# A nanobody against a DUF4399 domain

The target is a DUF4399 domain-containing protein from Betaproteobacteria: MKLLKHLLICFSLAIPTSSALAADAAADGSITITSPADGVVLKSAMGNKVDFDVHLSAKDNHVHIYVDNQKPIVYQDVGRCPCSVDLPDLTPGKHTIAVKEATSSHALTGIQSIVTVTVK

The starting nanobody, the first parent sequence, is: QVQLVETGGGLVQAGGSLRLSCAASGNIYRILAMGWYRQAPGKQRELVAAISNFGRIEYADSVQGRFTISRDNAKNAVYLQMNSLTPEDTAVYFCNALVRLENSPRKTYNYWGQGTQVTVSS

Predicted structure:
Amino acid sequence: MKLLKHLLICFSLAIPTSSALAADAAADGSITITSPADGVVLKSAMGNKVDFDVHLSAKDNHVHIYVDNQKPIVYQDVGRCPCSVDLPDLTPGKHTIAVKEATSSHALTGIQSIVTVTVK
Amino acid sequence: QVQLVETGGGLVQAGGSLRLSCAASGNIYRILAMGWYRQAPGKQRELVAAISNFGRIEYADSVQGRFTISRDNAKNAVYLQMNSLTPEDTAVYFCNALVRLENSPRKTYNYWGQGTQVTVSS
């Protein structure tokens, strides 16, 4: 259960004051890009997708999807993940694809997953 | 908590075939993806092939059409059939897995095997 997890985490690190609320919320969240595989070479500029699994650290959070740290795709339908989201067309060359958790006010929480791909 | 064990490496002549196997063991709740990376001397580790729990398969361009990745979910295993090998395929091949553990089923961990040498002679 999440409550037991909170108690166990606090005992390991011995930083009691600032970590009780924020650290427990961060410890509950995760994002995993399952495709593209890190380092893959993509054959097409078009039709690429990012597949990811997400465990939100707070229920009103959502994700931002970045290509090369540009203006993100804001994706709020994460209650039905695992998710697959269309990427914009990618120019030839190296790109980063990142899925990052954001609060309802669009502040990044630090929970993220990043892969690097190359488009031919 | 999880171990990946590669087998099937070795020495083969150009044009030959090898089949690599990797089995994951430990306190596995779920495997989200498995794959193969390789590293030749003086080069960075590169993706060879990957397969996700959605069944999406990805190959490096240099191996497309020659290598086939497959998996056996009952054995938590992934395989790489390598055909038409050339000396440029010589490398240490590493198994990789993205895993959810039984005691931490909401976190994903990235595991690597120790690697198996593949040497393709002319």
């Amino acid at each position: 259960m999440k409550l037991l997890k909170h108690l166990l985490i606090c005992f390991s690190l011995a930083i009691p004051t600032s970590s009780a609320l924020a650290a427990d919320a961060a410890a509950d969240g995760s994002i995993t890009i399952t495709s593209p595989a890190d380092g893959v070479v993509l054959k097409s500029a078009m039709g690429n997708k990012v597949d990811f699994d997400v465990h939100l650290s707070a229920k009103d959070n959502h994700v931002h999807i970045y290509v090369d740290n540009q203006k993100p795709i804001v994706y709020q339908d994460v209650g039905r993940c695992p998710c697959s989201v269309d990427l914009p067309d990618l120019t030839p060359g190296k790109h980063t694809i990142a899925v990052k958790e954001a609060t309802s006010s669009h502040a990044l929480t630090g929970i993220q997953s990043i892969v690097t791909v190359t488009v031919k | 908590q999880v171990q990946l064990v590669e087998t099937g490496g070795g020495l083969v002549q150009a044009g030959g075939s090898l089949r690599l196997s990797c089995a994951a063991s430990g306190n596995i709740y779920r495997i989200l993806a498995m794959g193969w990376y390789r590293q030749a001397p003086g080069k960075q580790r590169e993706l060879v092939a990957a397969i996700s729990n959605f069944g999406r398969i990805e190959y490096a361009d240099s191996v497309q059409g020659r290598f086939t990745i497959s998996r056996d979910n009952a054995k938590n295993a992934v395989y790489l059939q390598m055909n038409s090998l050339t000396p440029e395929d010589t490398a240490v091949y590493f198994c990789n897995a993205l895993v959810r553990l039984e005691n931490s089923p909401r976190k994903t961990y990235n595991y690597w095997g120790q690697g198996t040498q593949v040497t393709v002679s002319s």

Residues are numbered sequentially along each chain, not by an antibody scheme. The site on the target comprises strand residues S30, T32, T34, S35, K49, D51, D53 to L56 and S84, with loops that include D28, P36, A37, V40 and P82. All structures and binding effects here are predictions, not measurements.

## 1. Position 106

The mutation is R to G at position 106 in CDR3. The arginine lies against target D28 and H55 and hydrogen-bonds to the D28 backbone.

The model says this weakens the interface. No reliable pose emerges, suggesting that the long side chain helps anchor the loop, although glycine's flexibility may also matter.

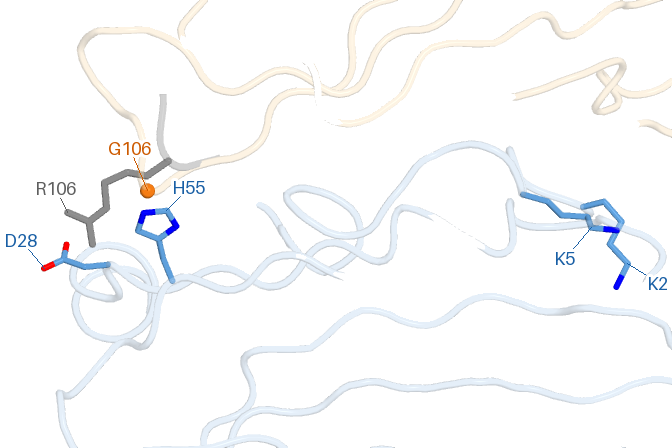
R to G at position 106 near target D28 and H55, with the old side chain gray, the new one orange and target residues blue. In every panel, a dashed line is a polar contact in that particular model; some don't hold up in repeat predictions, and the text doesn't count them.

## 2. Positions 32 and 59

This variant combines L to F at position 32 in CDR1 with Y to R at position 59 in CDR2. The leucine rests on target T32, while the tyrosine grazes target V40 and V41.

Against the parent sequence, the variant is predicted to bind more weakly. Its placement is uncertain, so contacts cannot explain the loss.

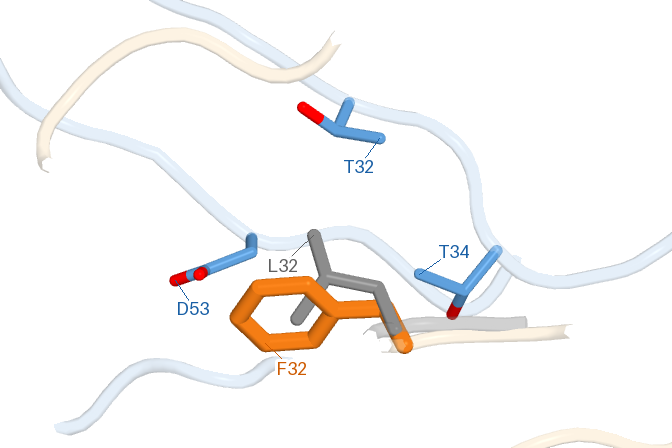
L to F at position 32, overlaid on the earlier pose near target T32, T34 and D53.

## 3. Positions 30 and 52

The mutations are R to K at position 30 in CDR1 and S to N at position 52 in CDR2. The arginine makes no lasting contact, and the serine sits against target T34.

On evaluation, this binder is expected to bind more strongly, and it becomes the parent sequence. Binder N52 hydrogen-bonds to target T34 and D51, while K30 only brushes target D53. An amide that both donates and accepts hydrogen bonds plausibly suits these polar strands, though this variant does not separate the mutations.

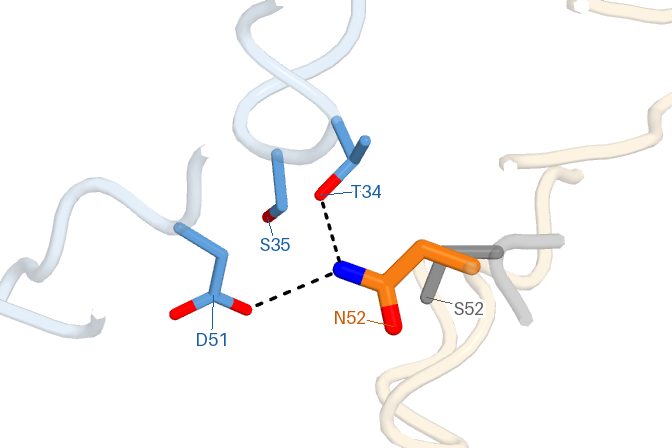
S to N at position 52, with target T34, S35 and D51.

## 4. Position 100

The mutation is R to I at position 100 in CDR3. The arginine forms a salt bridge with target D53 and a hydrogen bond with target S30.

Versus the parent sequence, the variant is predicted to bind about equally well, and it is not kept. Isoleucine only skims target D53 and H55. The salt bridge may be worth little, or new packing by binder E58 and Q64 may offset its loss.

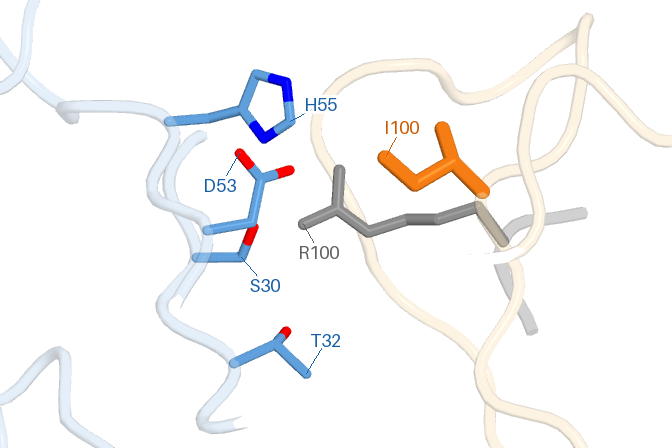
R to I at position 100, with target S30, D53 and H55.

## 5. Positions 56 and 100

Here R to Y at position 56 in CDR2 joins R to Q at position 100. Binder R56 lies along target K49, forms a salt bridge with D51 and hydrogen-bonds to S84. Binder R100 engages target S30 and D53.

The model indicates a weaker interface. Tyrosine rests only on target S35, while glutamine hydrogen-bonds to target D53. Since position 100 tolerates isoleucine, the lost R56 contacts are the likelier cause.

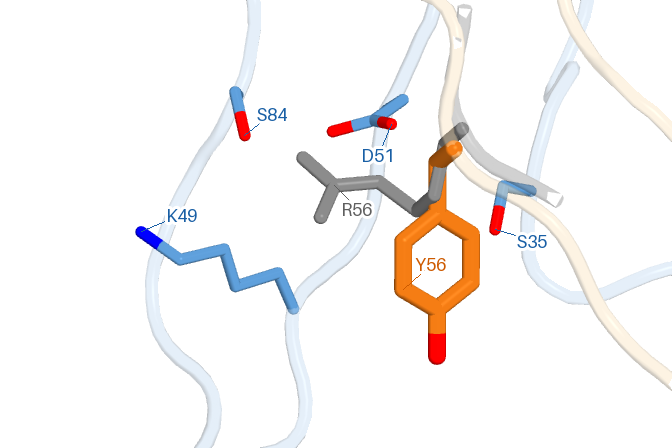
R to Y at position 56, with target S35, K49, D51 and S84.

## 6. Positions 58 and 100

This variant has E to R at position 58 in CDR2 and R to S at position 100. The glutamate lies against target P36 and hydrogen-bonds to S35 and the A37 backbone. The arginine pairs with target D53.

Compared with the parent sequence, predicted binding is far weaker, with no dependable pose. Arginine at 58 may be too long, and it cannot accept hydrogen bonds as glutamate does, but the serine may share responsibility.

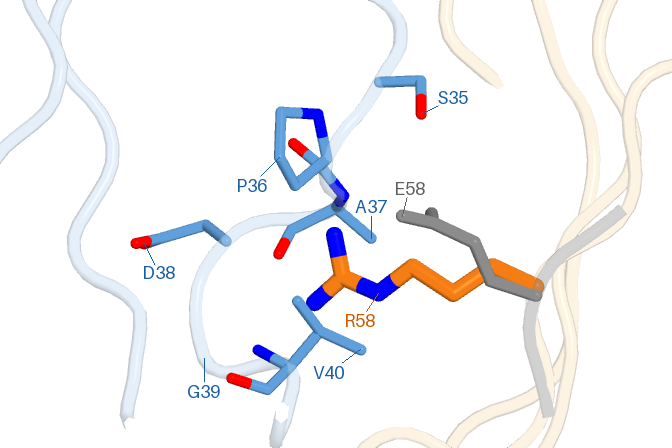
E to R at position 58, overlaid on the earlier pose near target S35, P36 and A37.

## 7. Position 58

The mutation is E to N at position 58, again replacing the glutamate that contacts target S35, P36 and A37.

This binder is computed to bind more strongly and becomes the parent sequence. Asparagine preserves the hydrogen bonds and adds packing on target A37 and V40. A shorter, neutral side chain probably settles more easily against this largely nonpolar loop.

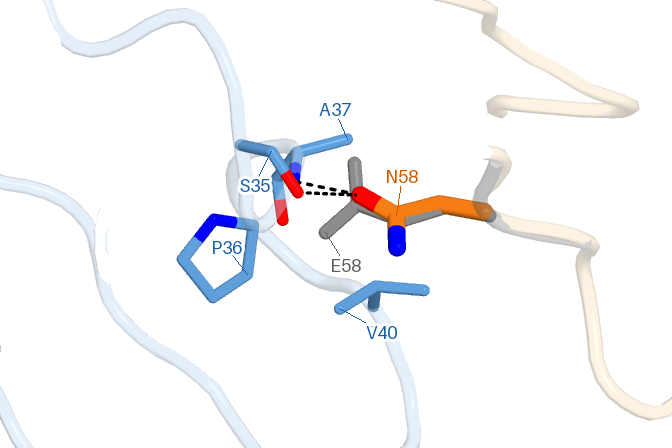
E to N at position 58 near target S35, P36, A37 and V40, with the old binder overlaid on the new pose.

## 8. Positions 56 and 59

The mutations are R to K at position 56 and Y to E at position 59. The arginine contacts target S35, K49, D51 and S84, whereas the tyrosine just reaches target V40.

Versus the parent sequence, the variant is predicted to bind much worse. Lysine keeps only the contact with target S35, and glutamate remains peripheral. Positive charge alone may not replace arginine's reach and broad hydrogen-bonding group, although an acid near the target's valines could also be costly.

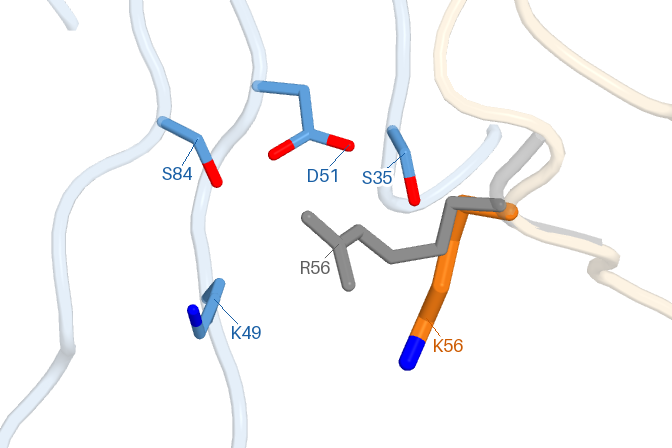
R to K at position 56, with target S35, K49, D51 and S84.

## 9. Position 30

The mutation is K to R at position 30, restoring the starting residue. In the current parent sequence, the lysine forms a salt bridge with target D53.

The model leaves the interface about as strong as before, and lysine stays. Arginine only grazes target D53 and P82. This salt bridge therefore seems to add little, which points to binder N52 as the main source of the gain in variant 3.

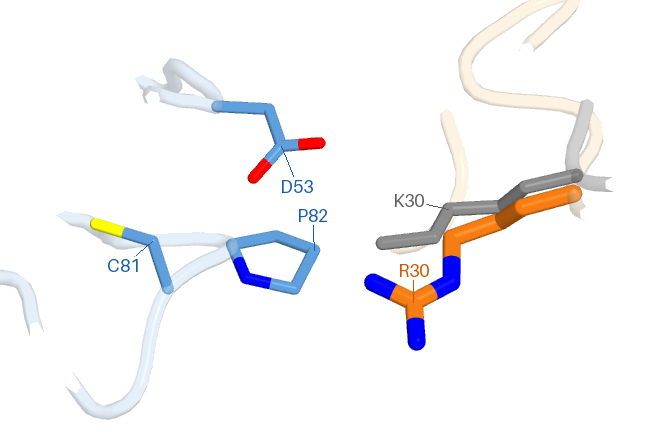
K to R at position 30, with target D53, C81 and P82.

## 10. Positions 32 and 100

This variant pairs L to T at position 32 with R to N at position 100. The leucine packs against target T32 and D53, and the arginine bonds to target S30 and D53.

Against the parent sequence, expected binding is far weaker. The threonine hardly reaches target T34 and D53, and the asparagine only brushes target H55. Shortening both side chains probably leaves this patch of strand poorly covered.

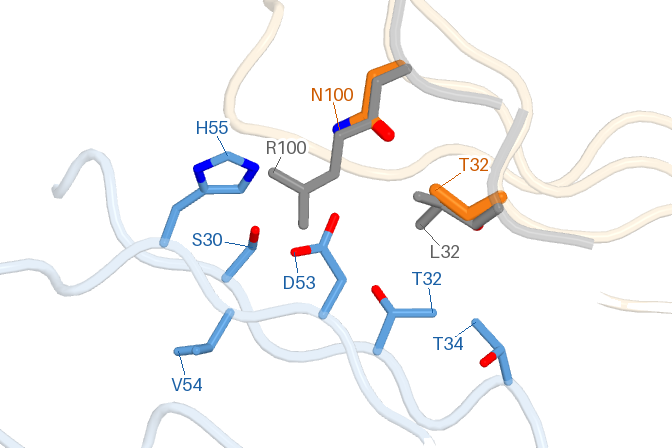
R to N at position 100 and L to T at position 32, with target S30, T32, T34, D53 and H55.

## 11. Position 52

The mutation is N to F at position 52, where the asparagine hydrogen-bonds to target T34 and D51.

On evaluation, this binder is predicted to bind much more weakly, and it finds no convincing pose. The ring cannot supply those hydrogen bonds and is probably too bulky for a space that accommodates serine or asparagine.

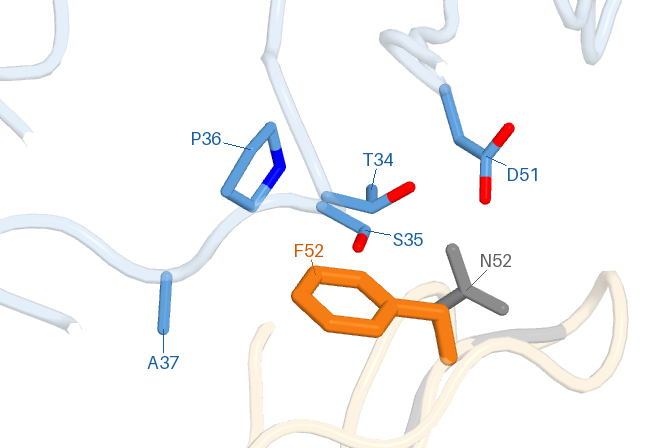
N to F at position 52, overlaid on the earlier pose near target T34, S35 and D51.

## 12. Positions 54 and 108

The mutations are F to G at position 54 in CDR2 and T to A at position 108 in CDR3. The phenylalanine covers target D51 and P82 to S84. The threonine touches and hydrogen-bonds to target T32.

Versus the parent sequence, computed binding is far worse. Glycine makes no stable contact, while alanine still touches target T32 without the hydrogen bond. The lost packing at 54 is a plausible cause, though not an isolated one.

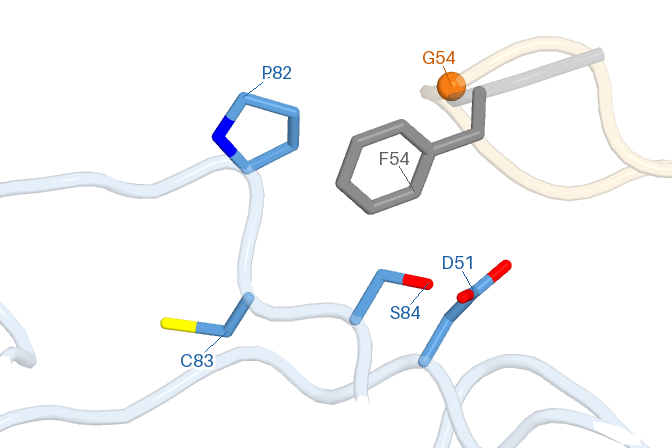
F to G at position 54, with target D51, P82, C83 and S84.

## 13. Positions 52 and 53

Here N to S at position 52 accompanies N to I at position 53 in CDR2. Binder N52 bonds to target T34 and D51, and binder N53 rests on target P82.

The model predicts a much weaker interface. Serine keeps the hydrogen bond to target D51 but not to T34, and isoleucine still meets P82. Salt bridges from binder K30 and R106 also disappear. Serine may be too short to link both strands, but the isoleucine could also disturb the loop.

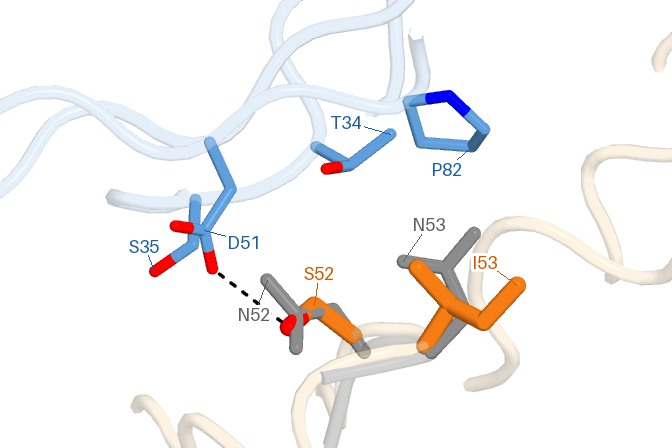
N to S at position 52 and N to I at position 53, with target T34, D51 and P82.

## 14. Positions 54 and 108

This variant combines F to Q at position 54 with T to V at position 108. The phenylalanine spans target D51 and P82 to S84, and the threonine hydrogen-bonds to target T32.

Compared with the parent sequence, the variant is predicted to bind more tightly, and both mutations are kept. Glutamine still packs on target D51 and P82 and adds a hydrogen bond to the C83 backbone. Valine, shaped like threonine, retains the packing on target T32. Neither the ring nor the hydroxyl appears essential, but the gain cannot be assigned to either mutation.

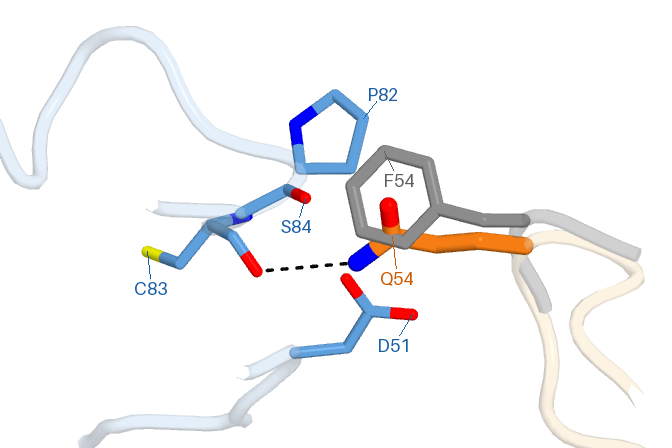
F to Q at position 54, with target D51, P82, C83 and S84.

## 15. Positions 56 and 100

The mutations are R to H at position 56 and R to L at position 100. These arginines form salt bridges with target D51 and D53, respectively.

This binder is expected to bind far more weakly than the parent sequence. Histidine hydrogen-bonds to target D51 but misses S35, K49 and S84, while leucine only skims D53 and H55. Binder K30 also loses its salt bridge. Histidine's shorter reach is a likely factor, perhaps compounded by leaving target D53 unpaired.

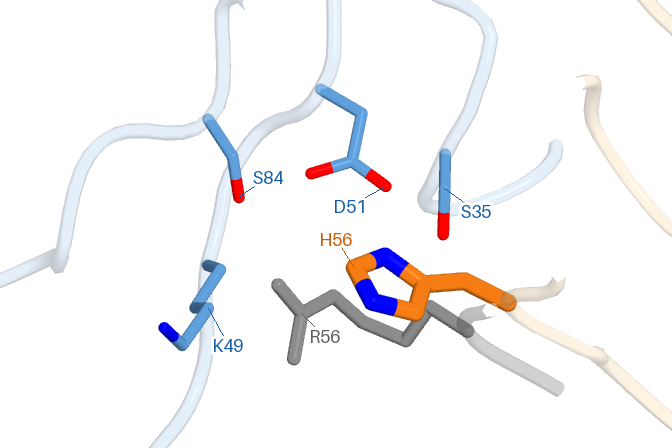
R to H at position 56, with target S35, K49, D51 and S84.

## What this target favors

The best design is variant 14, predicted to bind far better than the start: QVQLVETGGGLVQAGGSLRLSCAASGNIYKILAMGWYRQAPGKQRELVAAINNQGRINYADSVQGRFTISRDNAKNAVYLQMNSLTPEDTAVYFCNALVRLENSPRKVYNYWGQGTQVTVSS

It carries R to K at position 30, S to N at 52, F to Q at 54, E to N at 58 and T to V at 108.

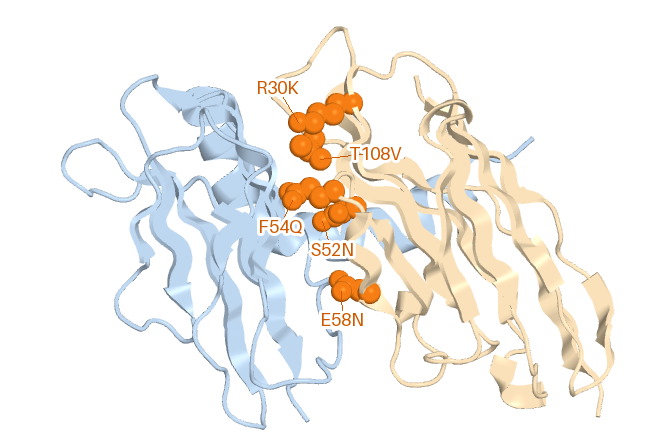
The final complex, with the target pale blue, the binder pale orange and side chains that differ from the start as orange spheres.

The predictions favor a polar CDR2 with side chains of suitable length. Binder N52 links target T34 and D51, Q54 reaches the target C83 backbone, and a neutral N58 fits against target P36, A37 and V40. Binder R56 pairs with target D51, and every replacement fares worse, though always alongside another mutation.

Elsewhere, the predictions favor binder R106 against target D28 and H55, with L32 and V108 packing on target T32. The salt bridges to target D53 seem individually less important, since position 30 accepts lysine or arginine and position 100 tolerates isoleucine.

The clearest things to avoid are phenylalanine at binder position 52 and glycine at 106. Evidence from paired mutations also argues against arginine at 58, glycine at 54, and shortening 32 and 100 together.